Client: What is that lone histidine doing among so many oily side chains on this target, an alpha/beta hydrolase from Bacteroidota?

Target: EQMIALAKMPFDFGDANISKITAPVLIISGDNDGLDKIELIKTYQLLGGAVAADLGAMPKSQLAIVPAQGHVTLMMQTATILNYLDSFLK

Starting nanobody: EVQLVESGGGLVQAGDSLRLSCTASGRTSNILKIAWFRQAPGKEREFVSVISWYDGSTDYADSVRGRFSISADSAKNTVYLQMNSLKPEDTAVYYCAVFQPLSSNAIIITRENVHWGQGTQVTVSS

Predicted structure:
Amino acid sequence: EQMIALAKMPFDFGDANISKITAPVLIISGDNDGLDKIELIKTYQLLGGAVAADLGAMPKSQLAIVPAQGHVTLMMQTATILNYLDSFLK
Amino acid sequence: EVQLVESGGGLVQAGDSLRLSCTASGRTSNILKIAWFRQAPGKEREFVSVISWYDGSTDYADSVRGRFSISADSAKNTVYLQMNSLKPEDTAVYYCAVFQPLSSNAIIITRENVHWGQGTQVTVSS
């Protein structure tokens, strides 16, 4: 099919203050996608993540940093995205 | 917010075809993927097919590969699922879902940013 017009990808990480979101959040980032990973981890901590969960409750928010992915190539990883999404939505 | 309307379900015989439609309206920017899922009574919801809005690529669950075909008409914000050679085990409520990440640099998803239609029933008689 050649009838699909590709959506522009005007994603803007800084426009949303995700640390203020109280609902569970799934974050999927490429390891080489241009985002500051230190700030990403700090954001995940503010969402309740990055804790030692084996002896406690698992945080509801989740983080994946996908190896060998830039911004554009990450968007093409359909199976990976759907796998994380399906698990997150259960 | 985005709204999704599915249509095209119905009662058919084994071997028949159906074409489902999913039309997105409202806030349709930043769509990453549109997918079809299905749920049979007493079963978990399962993935059926997906189309990537970004580059038009498609994928299918193994159980439907070769029989189902997903396509889109971006001018109408509509995704189609052509279902051929239908079997009784394809009986389910079919849902479309749209993934609209919150950020352009990372994929950031809450349940409020994965939007589901209300579903359309497909029943395949033997």
């Amino acid at each position: 099919e050649q009838m699909i017009a590709l959506a522009k990808m005007p994603f803007d990480f800084g426009d949303a203050n995700i640390s203020k979101i109280t609902a569970p959040v799934l974050i999927i980032s490429g390891d080489n996608d241009g985002l500051d990973k230190i700030e990403l981890i700090k954001t995940y901590q503010l969402l309740g993540g990055a804790v030692a969960a084996d002896l406690g409750a698992m945080p509801k928010s989740q983080l994946a940093i996908v190896p060998a992915q830039g911004h554009v190539t990450l968007m093409m990883q359909t199976a990976t995205i759907l796998n994380y999404l399906d698990s997150f939505l259960k | 917010e985005v709204q999704l309307v599915e249509s095209g379900g119905g009662l058919v015989q084994a071997g028949d075809s159906l074409r489902l439609s999913c039309t997105a309206s409202g806030r349709t920017s930043n769509i990453l993927k549109i997918a079809w899922f299905r749920q049979a009574p007493g079963k978990e919801r399962e993935f059926v097919s997906v189309i990537s809005w970004y580059d038009g690529s498609t994928d299918y669950a193994d159980s439907v590969r070769g029989r189902f075909s997903i396509s889109a008409d971006s001018a109408k914000n509509t995704v189609y699922l052509q279902m051929n050679s239908l079997k009784p085990e394809d009986t389910a409520v079919y849902y479309c879902a749209v993934f609209q990440p919150l950020s352009s640099n990372a994929i950031i998803i809450t349940r409020e940013n994965v939007h589901w239609g209300q579903g359309t029933q497909v029943t395949v008689s033997s």

Consultant: Target H71 offers a hydrogen bond to the binder's CDR3 loop, which also pairs backbones with the target strand at L26 and I28. All structures and outcomes here are computed, with no experimental check. Each trial edits the parent, the best binder so far.

Client: The first trial combines N105R and I109L in CDR3. N105 touches target L35, while I109 bonds to L26 and rests on L85. Is the variant predicted to bind weaker or stronger?

Consultant: Stronger, most likely, so it becomes the parent. R105 adds target F13 and a backbone hydrogen bond to H71; L109 keeps its strand bond but leaves L85. Arginine's reach may help, though neither edit is isolated.

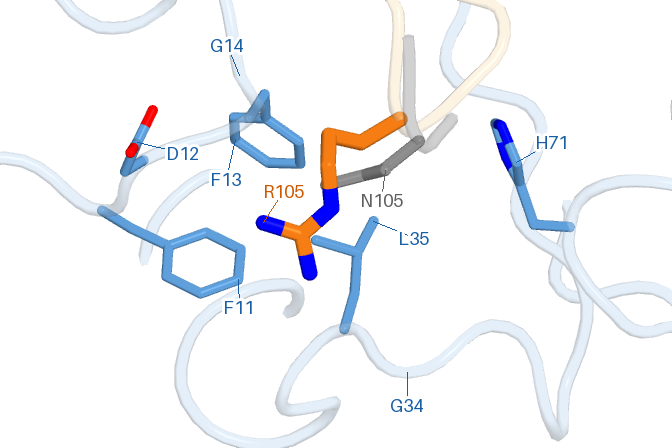
N105R near target F13, L35 and H71, with the old side chain gray, the new one orange and target residues blue. Throughout, dashed lines are the polar contacts of just the one model drawn; the discussion ignores those that don't recur across predictions.

Client: A106 only grazes target F13, I28 and L35. Is A106P predicted to leave binding unaffected?

Consultant: No, binding would rise, and the edit is kept. Proline packs against target F13, I27, S29 and L35, while binder R105 trades its H71 hydrogen bond for one to the backbone of target D33. The ring probably fills a hydrophobic hollow and stiffens the loop.

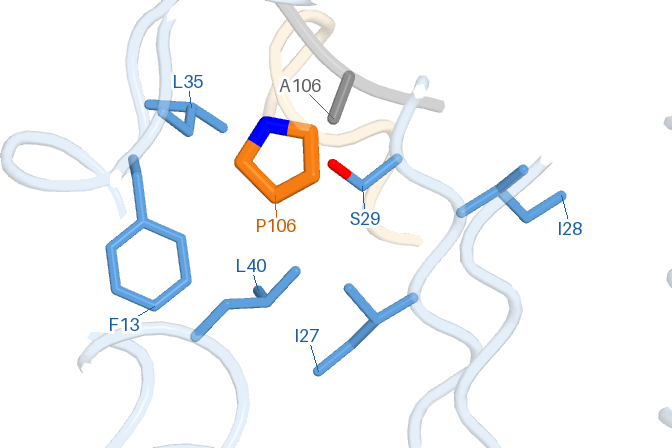
A106P among target F13, I27, S29 and L35.

Client: Take P106D with I108M, replacing that proline and an isoleucine that brushes target I18, V25 and L26. Is this a stronger binder in the model?

Consultant: No, it is predicted to be far weaker, with no reliable pose. Burying aspartate's charge in the hollow seems costly, but methionine may share the blame.

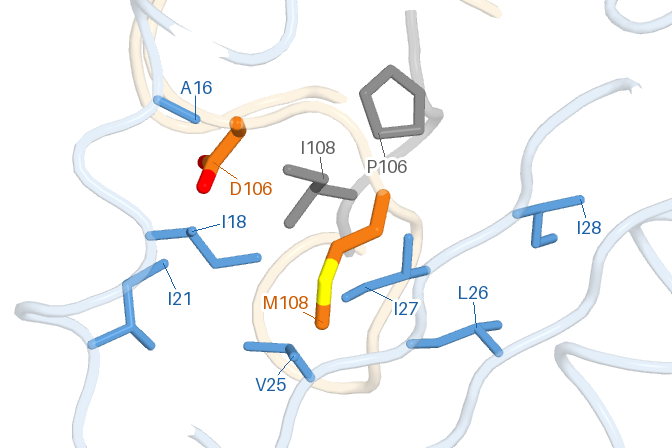
I108M and P106D laid onto the parent's pose, near target I18, V25, L26 and I27.

Client: F99 in CDR3 lies on target L82 and L85, and R105 meets D33, L35 and H71. Are F99L and R105P together expected to increase affinity?

Consultant: No change is expected, so the parent stays. L99 retains only target L85, and P105 only H71. The lost contacts may be dispensable, or the edits may offset each other.

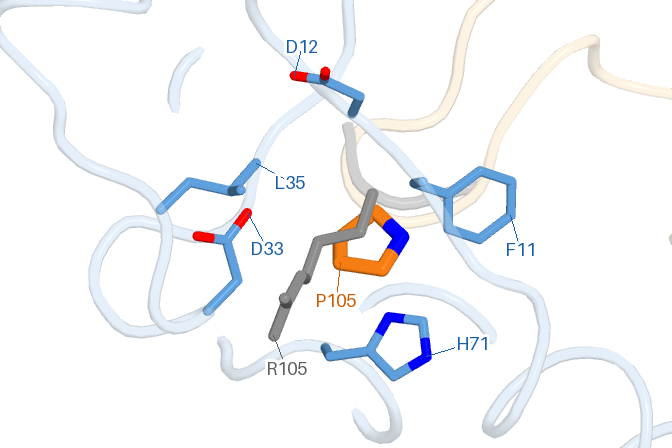
R105P beside target D33, L35 and H71.

Client: Briefly, what is predicted for P106G, which removes the ring from target F13, I27, S29 and L35?

Consultant: It greatly impairs modelled binding. Glycine makes only glancing contacts, the pose shifts, and binder R105 loses target D33. The likely causes are an empty hollow and a floppier loop.

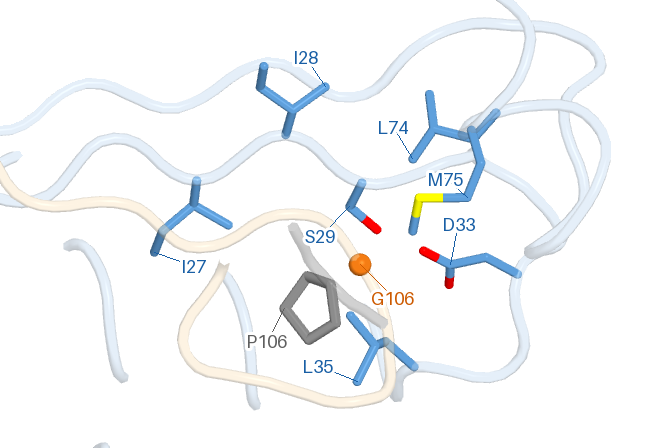
P106G near target I27, S29 and L35.

Client: Would P106A with T110S improve predicted binding? Proline occupies that hollow, and T110 skims target I21, P24, V25 and F88.

Consultant: Probably not; it looks far worse. A106 merely grazes target I28 and L35, and S110 stays loosely engaged. That fits a preference for proline, although losing threonine's strand-favoring branch could contribute.

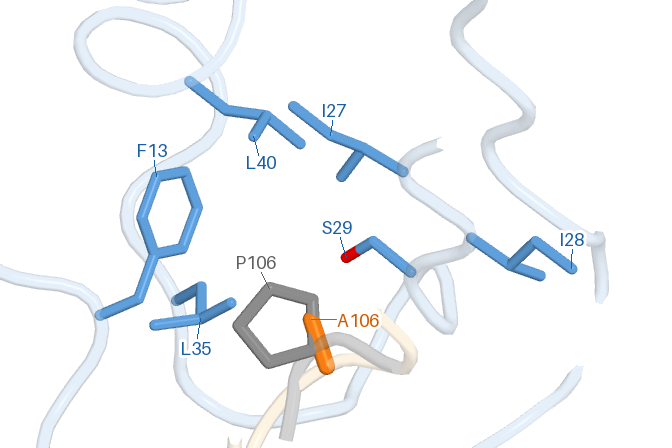
P106A near target F13, I28 and L35.

Client: S104 in CDR3 rests on target M75. Should we expect S104A to bind weaker or stronger?

Consultant: Probably neither; roughly equal. Alanine lightly touches target M9 and H71, suggesting that the hydroxyl contributes little here.

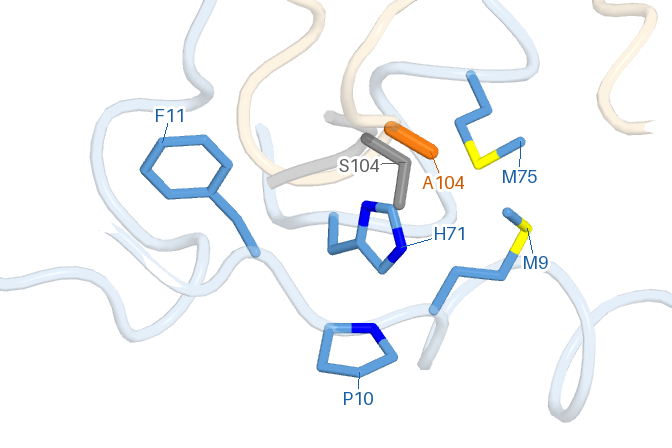
S104A near target M9, H71 and M75.

Client: V50 in CDR2 sits against target T78 and L82. Is V50L predicted to leave binding untouched?

Consultant: No, binding would drop. Leucine meets the same residues, so the contacts don't explain it. Perhaps the longer side chain crowds an already snug fit against the helix.

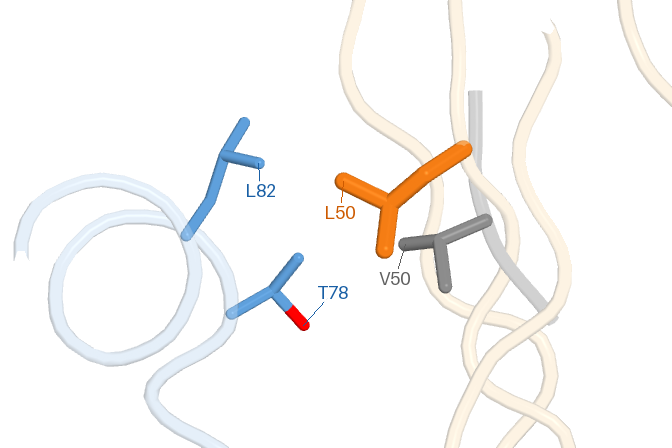
V50L against target T78 and L82.

Client: S103 in CDR3 touches target F11. Does S103R give a stronger predicted binder?

Consultant: No, it should bind about as well. Arginine lies against target F13 instead, apparently exchanging one aromatic neighbor for another.

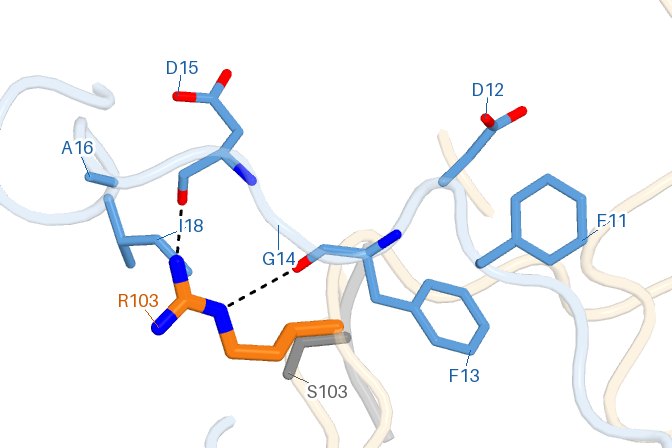
S103R near target F11 and F13.

Client: R111 in CDR3 leans on target L89 and hydrogen-bonds to its backbone. Is R111L expected to raise affinity?

Consultant: No; a large decrease is expected, and the model finds no convincing pose. Leucine's side chain cannot donate that bond, which may anchor CDR3 at the end of the target's last helix.

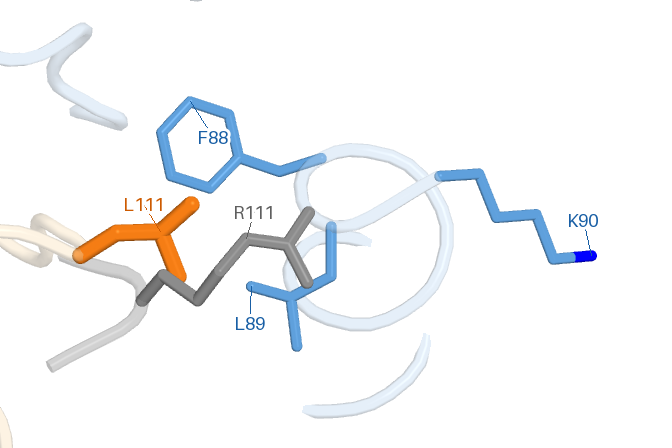
R111L near target F88, L89 and K90.

Client: And the forecast for S103D, again replacing the serine on target F11?

Consultant: It sharply impairs predicted binding. The pose moves, leaving aspartate just brushing target H71. Since the larger arginine is tolerated, negative charge is the likelier problem, perhaps repelled by target D12 and D15.

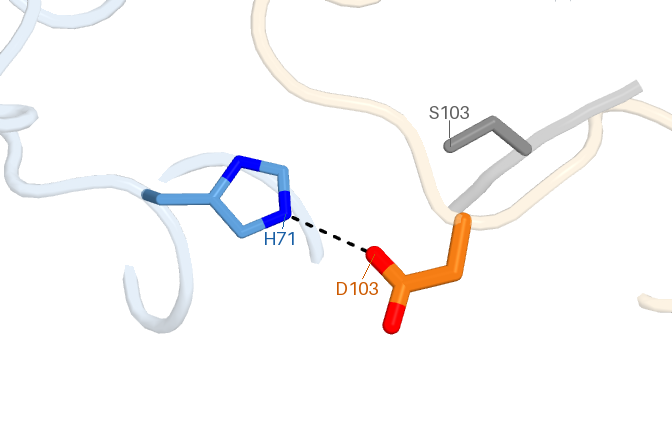
S103D near target H71, with the old binder laid onto the new pose.

Client: K33 in CDR1 hydrogen-bonds to target T78 and the M75 backbone, and packs against T78 and I81. Would K33F make the binder better in the model?

Consultant: Probably, yes, and by a lot; this is the new parent. Phenylalanine gives up both bonds but covers target T78, I81, L82 and L85, while binder Y54 gains A7. This greasy helix face seems to suit an aromatic ring better than a partly buried charge.

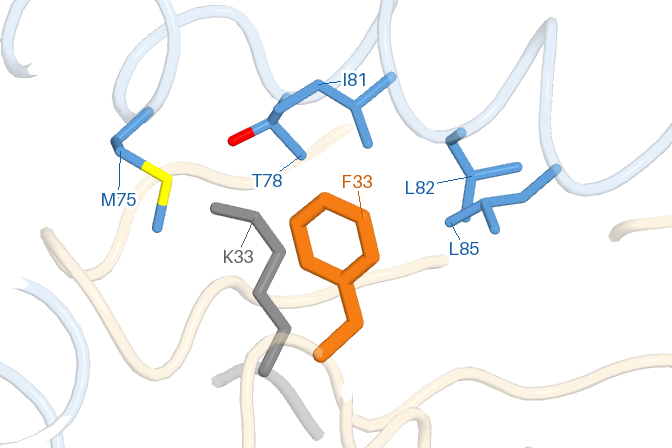
K33F against target T78, I81, L82 and L85.

Client: S57 in CDR2 hydrogen-bonds to target T78. Is S57R expected to weaken or strengthen binding?

Consultant: Most likely neither. Arginine loses the bond and settles on target M76, which may be an even trade.

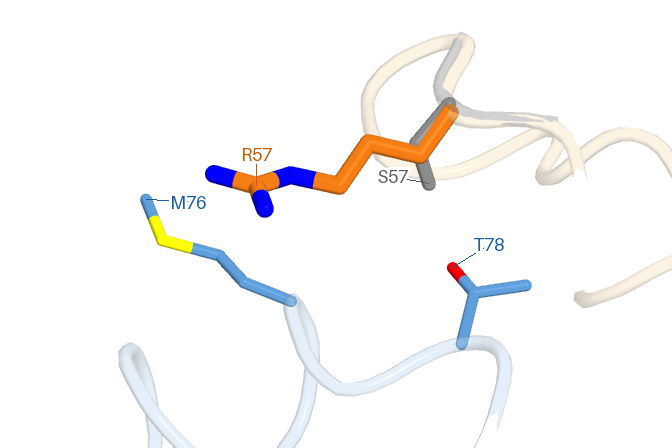
S57R beside target M76 and T78.

Client: Y54 in CDR2 covers target A7, M75 and M76. Would Y54F leave predicted binding as it is?

Consultant: Yes, essentially unaffected. Phenylalanine keeps both methionines and swaps target A7 for L6 and V72. The ring probably does the work, with little help from the hydroxyl.

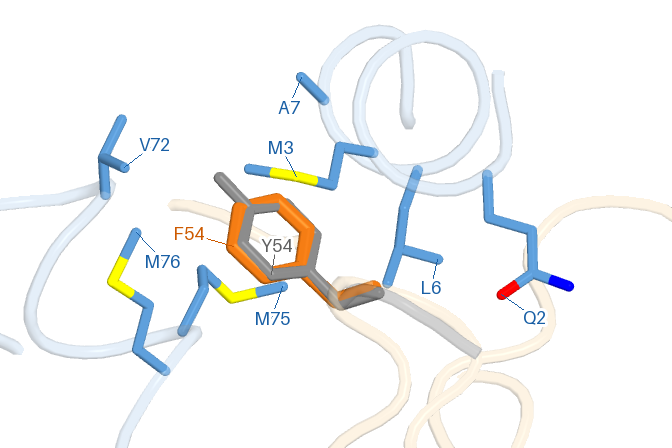
Y54F among target L6, V72, M75 and M76.

Client: L102 in CDR3 hardly reaches target M9. Is the L102K variant modelled as stronger?

Consultant: No, about the same, despite a shifted pose. Lysine finds no lasting target contact, so its charge presumably stays in solvent.

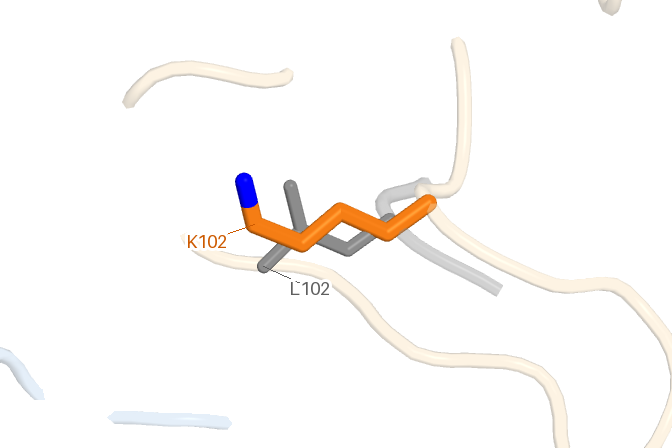
L102K, with no target residue close enough to draw.

Client: I31 in CDR1 just grazes target L6. Is I31T expected to increase affinity?

Consultant: No change is expected. Threonine grazes the same residue, and so marginal a contact probably tolerates added polarity.

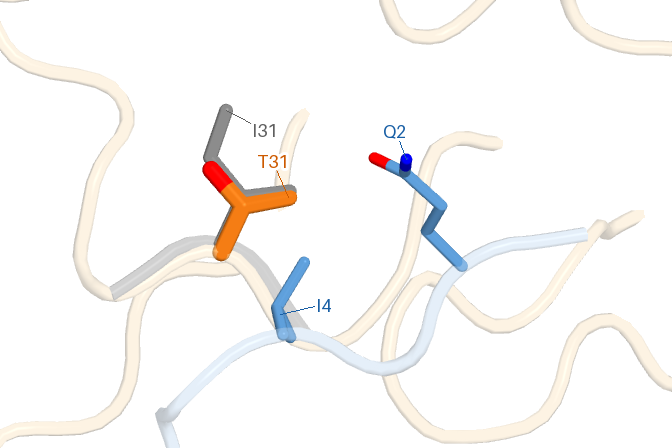
I31T near target Q2 and I4.

Client: What is predicted for S52K with R105S? S52 in CDR2 lightly touches target T78; R105 still meets D33, L35 and H71.

Consultant: They badly impair modelled binding. K52 bonds to the target's M75 backbone, but binder F33 loses T78, Y54 loses A7 and M75, and S105 keeps only H71. Lysine may disturb the neighboring rings' packing. The earlier variant containing R105P held up, which points toward S52K without isolating it.

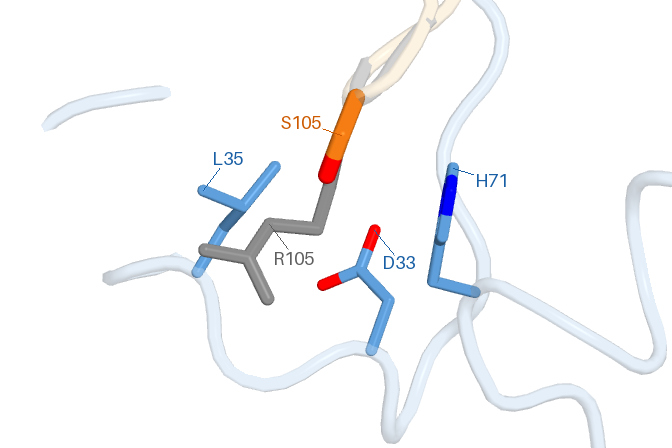
R105S beside target D33, L35 and H71.

Client: Which design comes out best overall?

Consultant: The one carrying K33F, N105R, A106P and I109L, predicted to bind far better than the start, with a confidently modelled interface.

Final sequence: EVQLVESGGGLVQAGDSLRLSCTASGRTSNILFIAWFRQAPGKEREFVSVISWYDGSTDYADSVRGRFSISADSAKNTVYLQMNSLKPEDTAVYYCAVFQPLSSRPIILTRENVHWGQGTQVTVSS

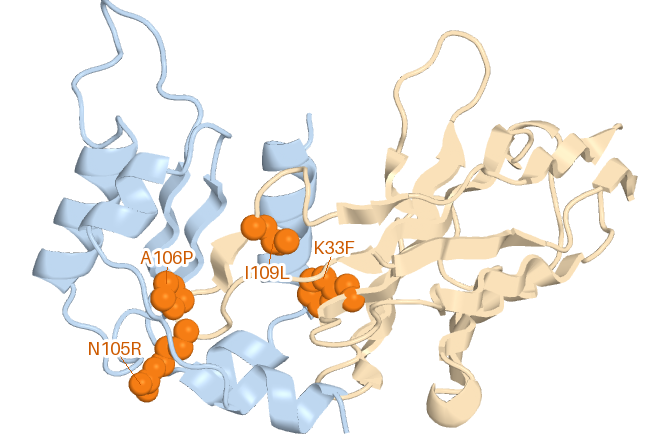
The final complex, with the target pale blue, the binder pale orange and side chains that differ from the start as orange spheres.

Client: So what does this target want?

Consultant: The predictions favor a CDR3 whose I107 and L109 pair backbones with target I28 and L26. They favor proline at binder 106, in the hollow by target I27 and L35, and arginine at 111, bonding to the target's L89 backbone. Against the helix from target T78 to L85, they prefer phenylalanine at binder 33 and a compact valine at 50. Either tyrosine or phenylalanine at 54 serves to cover target M75 and M76.

Binder positions 31, 57, 102 and 104 tolerate the edits tried. The predictions argue against glycine at 106, aspartate at 103 and leucine at 50 or 111. Aspartate or alanine at 106 and lysine at 52 also look risky, though those losses come from paired edits.